# A nanobody against an insect odorant-binding protein

The target is an odorant-binding protein from Endopterygota, or possibly one domain of it: MSIVDENYESKCDDNGKNKLKICCQHCPSVILSPGAASHQSLEFELPFMRRKAETEDEKVEQIGHYWLVEDMYTFENVSFTKTVDNIKYLACADCEIGPIGYMDISTNKSYVALSRVMYKE

The starting binder is a nanobody (VHH) of 119 residues: EVQLVESGGGLVQPGGSLTLSCAASGFTISSFFLAWYRQAPGKKRELVAGIFSDGSLRYMDSVKGRFTISRDNAKNSVYLQMNSLRAEDTAVYYCAAINITEDSLRTYWGQGTLVTVSS

The site on the target comprises helical residues M72 and Y73, a strand from N77 to F80, and loop residues D13, N18, S33 to G35, D71, F75, E76, A93 and D94. Numbering is sequential along each chain and follows no antibody scheme. All structures and binding effects here are computed; none was measured in a laboratory.

The starting nanobody has no reliable predicted placement on the target. Each variant is made from the best design so far and compared with it.

## The three CDR loops

Here F33Y, in CDR1, raises predicted binding greatly. The nanobody now takes up a defined position, with its Y33 against target Y73. Tyrosine keeps the aromatic ring and adds a hydroxyl, which may suit a partly exposed location, but no hydrogen bond appears, so the contacts do not fully explain so large a gain. Y33 is carried forward.

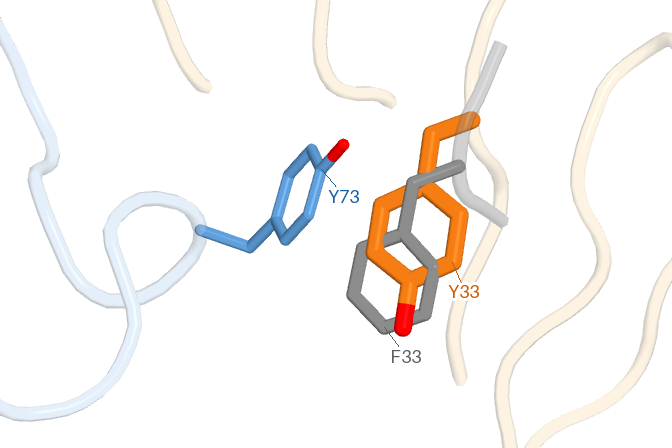
F33Y beside target Y73, with the old side chain gray, the new one orange and the target's residues blue. Dashes in these pictures mark polar contacts in a single prediction; the text goes by what most predictions agree on, which may be fewer bonds.

Against the best design so far, the D103G variant loses on predicted affinity. D103, in CDR3, forms a salt bridge with target K52 and a main-chain hydrogen bond with target F80. Glycine keeps only the latter, and binder I98 replaces L105 in contact with target Y73. The missing charge may matter, as may the extra flexibility glycine brings to a segment paired with a strand. D103 stays.

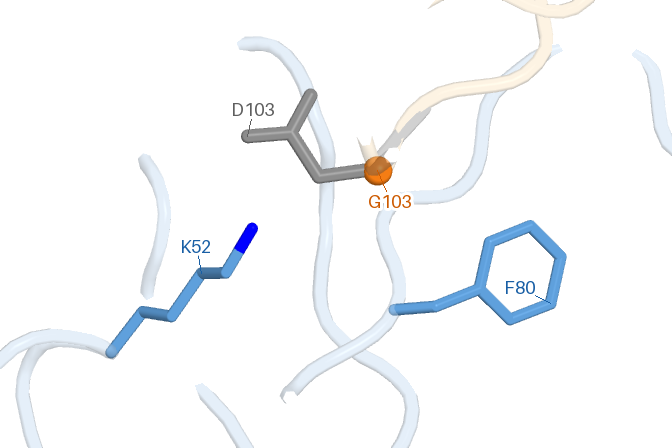
D103G with target K52 and F80.

Modelling suggests that with F52L, in CDR2, the binder loses much of its affinity. F52 lies against target Y73, as binder Y33 does, and with leucine there is no longer a convincing bound arrangement. Leucine is still hydrophobic, so the flat face of the ring is probably what counts against the target's tyrosine. F52 is retained.

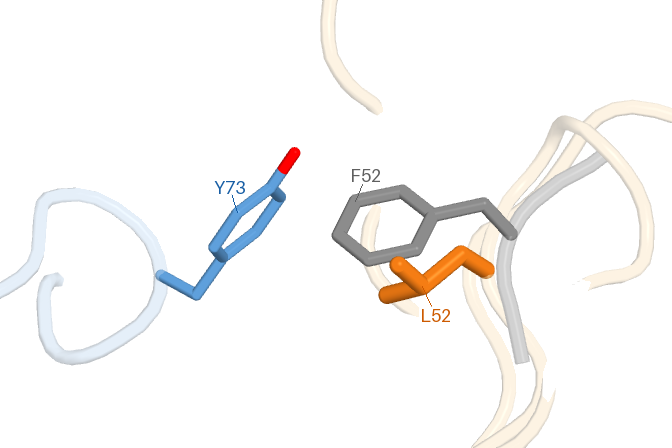
F52L next to target Y73.

Y33F/R58N/D103E is expected to make the binder far inferior to the best design so far. Beforehand, binder Y33 and R58 both touch target Y73, while R58 and D103 form salt bridges with target D71 and K52, respectively. Afterwards the nanobody cannot be placed reliably. Undoing F33Y is an obvious suspect, and a short, neutral asparagine cannot replace arginine in a salt bridge, but the three effects cannot be separated. The variant is dropped.

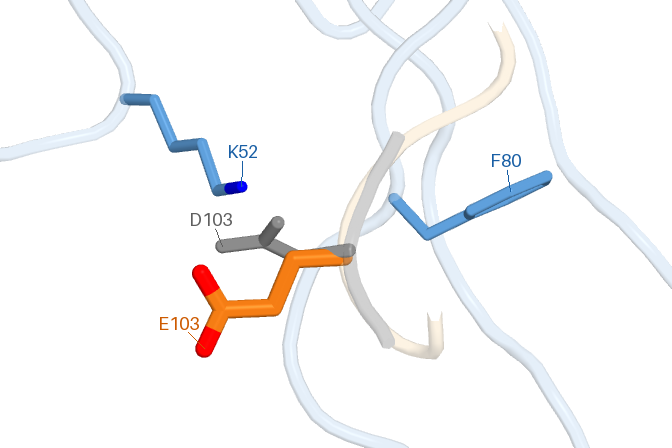
The D103E substitution with target K52 and F80.

## CDR3 and the margins of the interface

I100L is predicted to make a tighter binder. In CDR3, I100 touches only target Y73, whereas L100 reaches target M72, Y73 and F80, and binder I98 also settles against Y73. The two side chains are the same size, but leucine branches one carbon farther from the backbone, which seems to let it span the nonpolar surface between helix and strand. L100 joins Y33 in the best design so far.

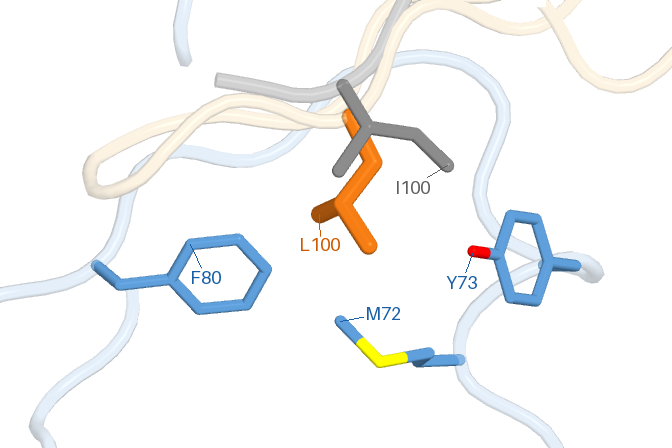
I100L among target M72, Y73 and F80.

Here S53P/I98T/D103F lowers computed binding sharply. Position 53, in CDR2, makes no lasting contact either way, T98 still touches target Y73, and F103 keeps the main-chain bond to target F80. These contacts do not explain the loss. Proline could distort CDR2, threonine offers less nonpolar surface, and phenylalanine trades a charge for bulk; any of these might contribute. None is kept.

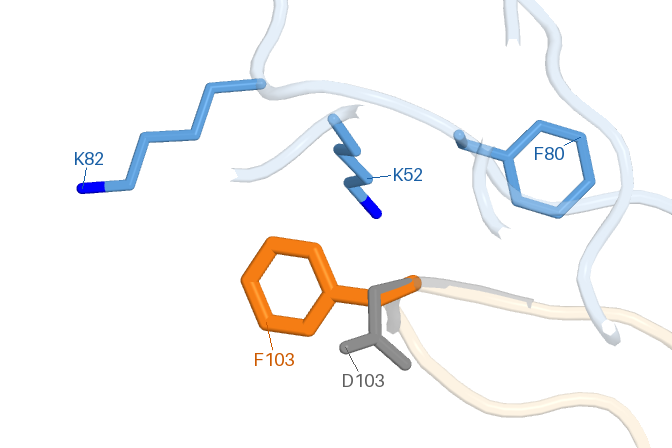
D103F with target K52, F80 and K82.

The L105Y variant loses heavily on modelled affinity against the best design so far. L105, in CDR3, nestles among target M72, Y73, F75 and F80 while its backbone pairs with that of target V78. With tyrosine, no well-defined complex emerges. A long, rigid ring with a polar tip is probably a poor fit for this hydrophobic hollow, and leucine remains.

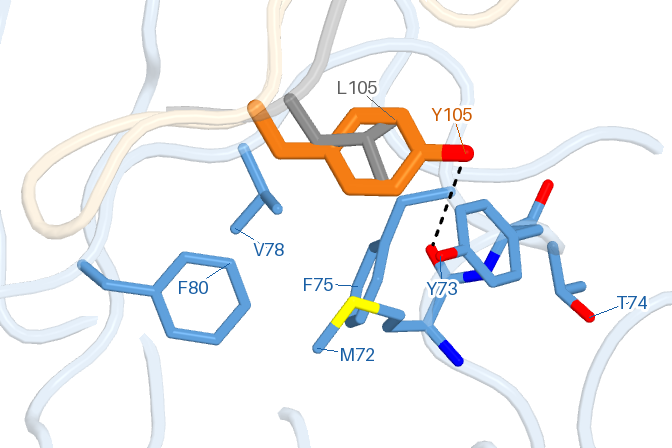
L105Y surrounded by target M72, Y73, T74, F75, V78 and F80.

Modelling suggests that with L57T the binder roughly retains its affinity. Neither residue at this CDR2 position makes a persistent contact with the target, which is presumably why a smaller, more polar side chain matters so little. The substitution is not carried forward.

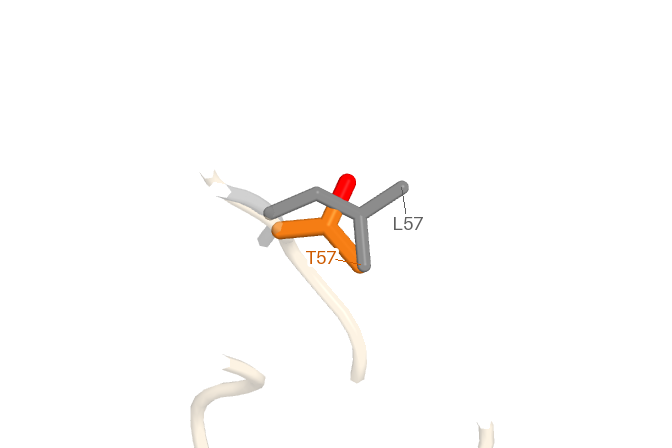
L57T, with no target residue near enough to draw.

For binding the target, I29V/F32W/D103E is predicted to be superior to the best design so far. Positions 29 and 32, in CDR1, have no stable target contact before or after. E103 makes the same main-chain bond to target F80 as D103, and binder L105 loses its contact with target Y73. Nothing here clearly accounts for the gain. The loops may be better organized, but no single substitution can take the credit, and all three go forward.

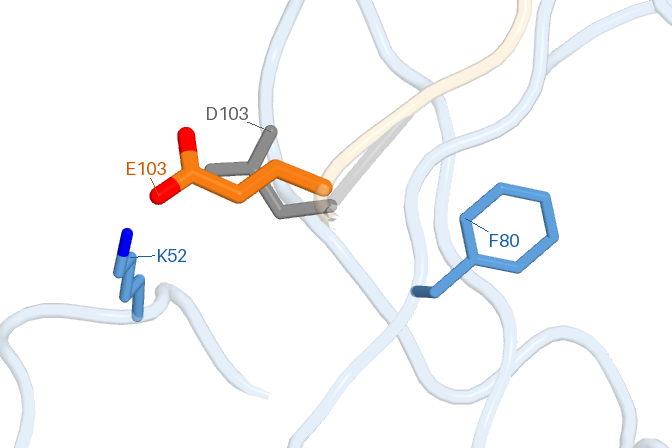
D103E alongside target K52 and F80.

## Along the target strand

R58I/L105M/R106G is expected to make a much looser binder, and the nanobody sits differently on the target. Binder position 58 gives up its salt bridge with target D71 and instead touches target I105 and N108. Binder M105 lies along target F75 to V78, without leucine's contacts with target M72 and F80 or its backbone bond to V78. Binder G106 loses both the arginine's salt bridge with target D94 and its hydrogen bond to the backbone of target A93. Disturbing several anchors together plausibly lets the nanobody shift, though their shares are unknown. The variant is set aside.

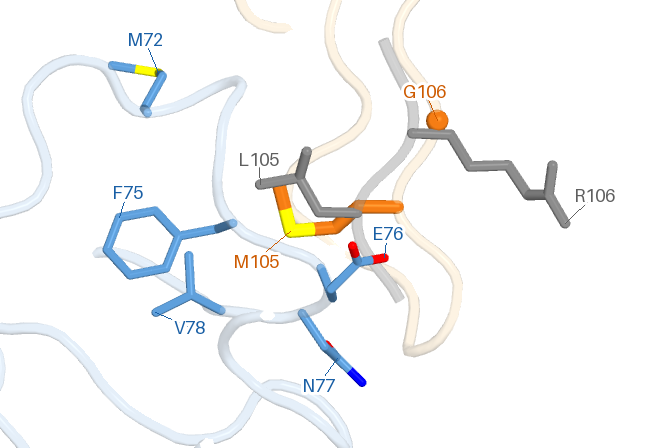
L105M and R106G with target M72, F75, E76, N77 and V78, the old binder laid onto the new pose.

Here L105N lowers predicted binding severely. Leucine fits against target M72, F75 and F80, while the asparagine variant finds no dependable placement. Asparagine is close to leucine in size and shape, so the likely problem is the cost of burying an amide among nonpolar side chains. L105 is kept.

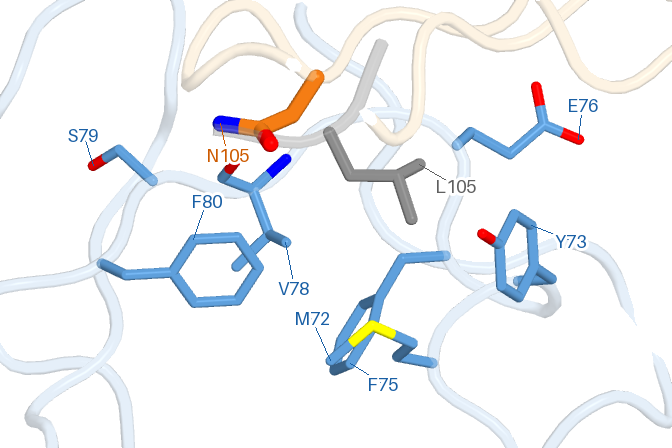
L105N laid onto the earlier design's pose, with target M72, Y73, F75, E76, V78, S79 and F80.

Against the best design so far, the N99H variant about ties on computed affinity. Although it lies between binder I98 and L100, both of which touch the target, position 99 makes no sustained contact as either asparagine or histidine. Its side chain probably points away from the interface. N99 stays.

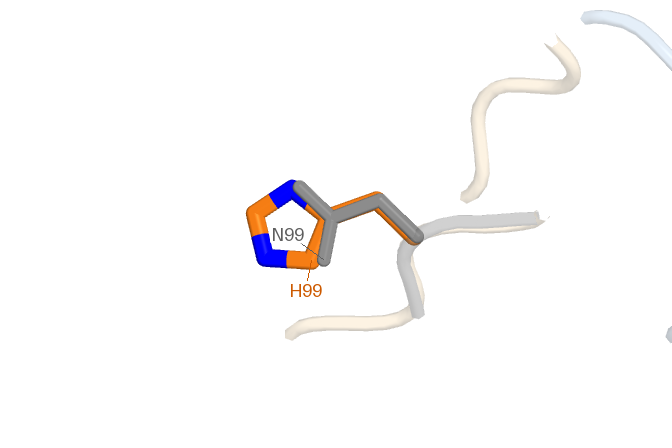
N99H, with no target residue close enough to show.

Modelling suggests that with L105I the binder keeps about the same affinity. Isoleucine preserves the contacts with target M72, F75 and F80 and the backbone bond to target V78, and adds some packing against V78. Taken with tyrosine and asparagine, this points to a hollow that accepts a medium-sized aliphatic side chain with either branching. With no clear gain, leucine remains.

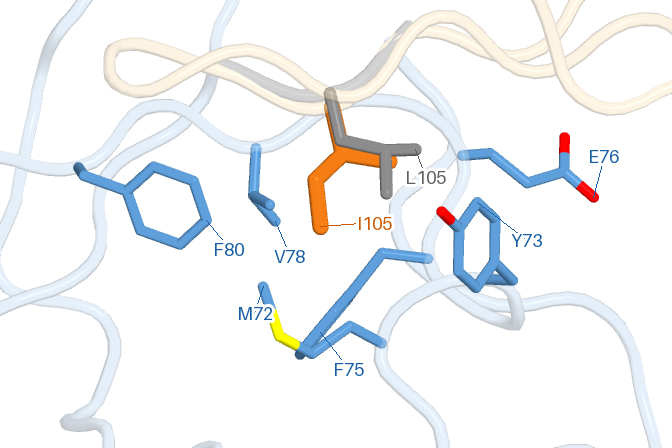
L105I among target M72, Y73, F75, E76, V78 and F80.

E103G is predicted to leave the binder far inferior to the best design so far. Glycine keeps the main-chain bond to target F80 and adds a backbone hydrogen bond to target S79. Meanwhile binder L105 regains target Y73, and binder L100 loses target F80. Glycine has now done worse than both acidic residues here. Since E103 has no salt bridge to lose, a loosened CDR3 is a better common explanation than ion pairing alone. E103 is retained.

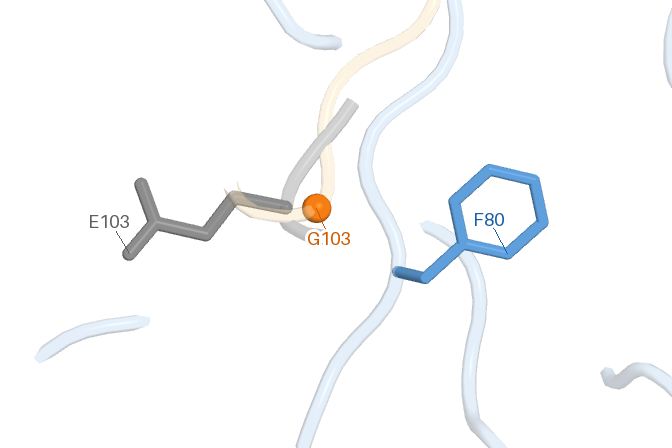
E103G beside target F80.

## The target helix and nearby loops

S30T/S31T/I98T is expected to make a much looser binder. Positions 30 and 31, in CDR1, have no lasting target contact in either form. Where I98 rests against target Y73, T98 only grazes target M72 and Y73, and framework R45 loses its hydrogen bond to target S33. Both variants containing I98T fare badly, which suggests a need for nonpolar bulk there, but neither tests it alone. The substitutions are discarded.

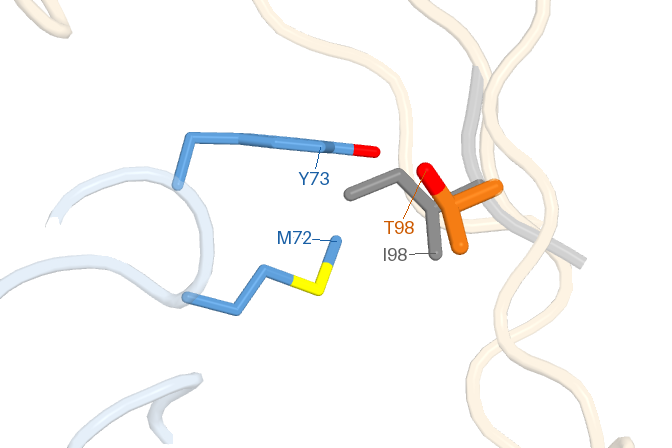
I98T with target M72 and Y73, the old binder laid onto the new pose.

Here L100V/E103M/R106Y lowers modelled binding greatly. The shorter V100 keeps target Y73 but no longer reaches target M72 or F80, much like the original isoleucine. M103 preserves the main-chain bond to target F80. Y106 lies against target A93 and D94 and hydrogen-bonds to D94, but lacks arginine's salt bridge and its bond to the A93 backbone. Reduced packing and lost charge pairing may both contribute, and the variant is not kept.

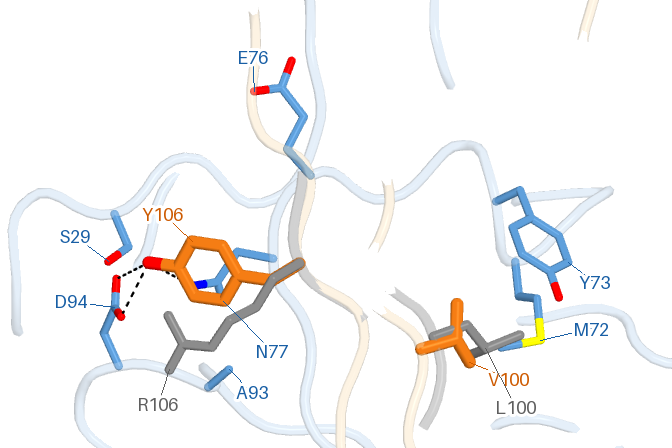
R106Y and L100V with target S29, M72, Y73, E76, N77, A93 and D94.

## The whole interface

The best design overall carries I29V/F32W/F33Y/I100L/D103E. It has a confidently modelled interface and is predicted to bind far better than the start.

Its sequence is: EVQLVESGGGLVQPGGSLTLSCAASGFTVSSWYLAWYRQAPGKKRELVAGIFSDGSLRYMDSVKGRFTISRDNAKNSVYLQMNSLRAEDTAVYYCAAINLTEESLRTYWGQGTLVTVSS

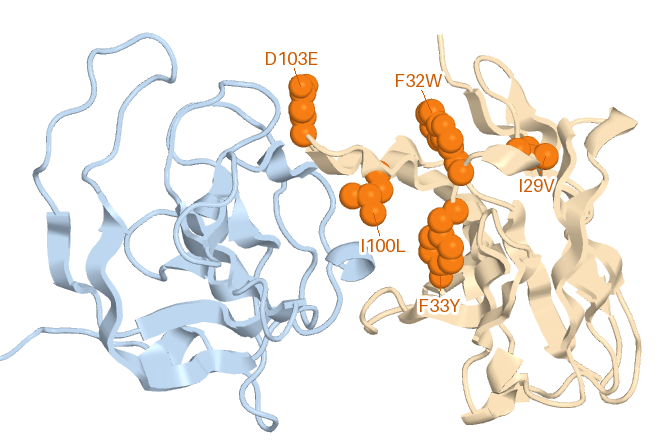
The whole final complex, with the target pale blue, the binder pale orange and the side chains that differ from the start as orange spheres.

The predictions favor a binder that surrounds target Y73 and covers the nonpolar surface beside it. That means tyrosine at binder position 33, phenylalanine at 52, probably a hydrophobic residue such as isoleucine at 98, and leucine at 100 to reach target M72 and F80. Binder position 105 does best with leucine or isoleucine, set against target M72, F75 and F80.

They also favor a CDR3 that runs alongside the target strand, with binder E103, L105 and T107 making main-chain bonds to target F80, V78 and E76, and binder S104 resting on target S79. Around this core, basic side chains meet the target's acids: binder R58 pairs with D71, R106 with D94, K44 with D13 and R45 with E76, which framework W109 also contacts. The case for these charges is less direct, since R58 and R106 change only alongside other residues and the framework is never varied.

Binder positions 57 and 99 tolerate the substitutions tried. The predictions argue against removing the hydroxyl at 33 or the ring at 52, putting glycine at 103, and placing a polar or bulky aromatic side chain at 105. More tentatively, they argue against shortening 98 or 100 and giving up the arginines at 58 and 106.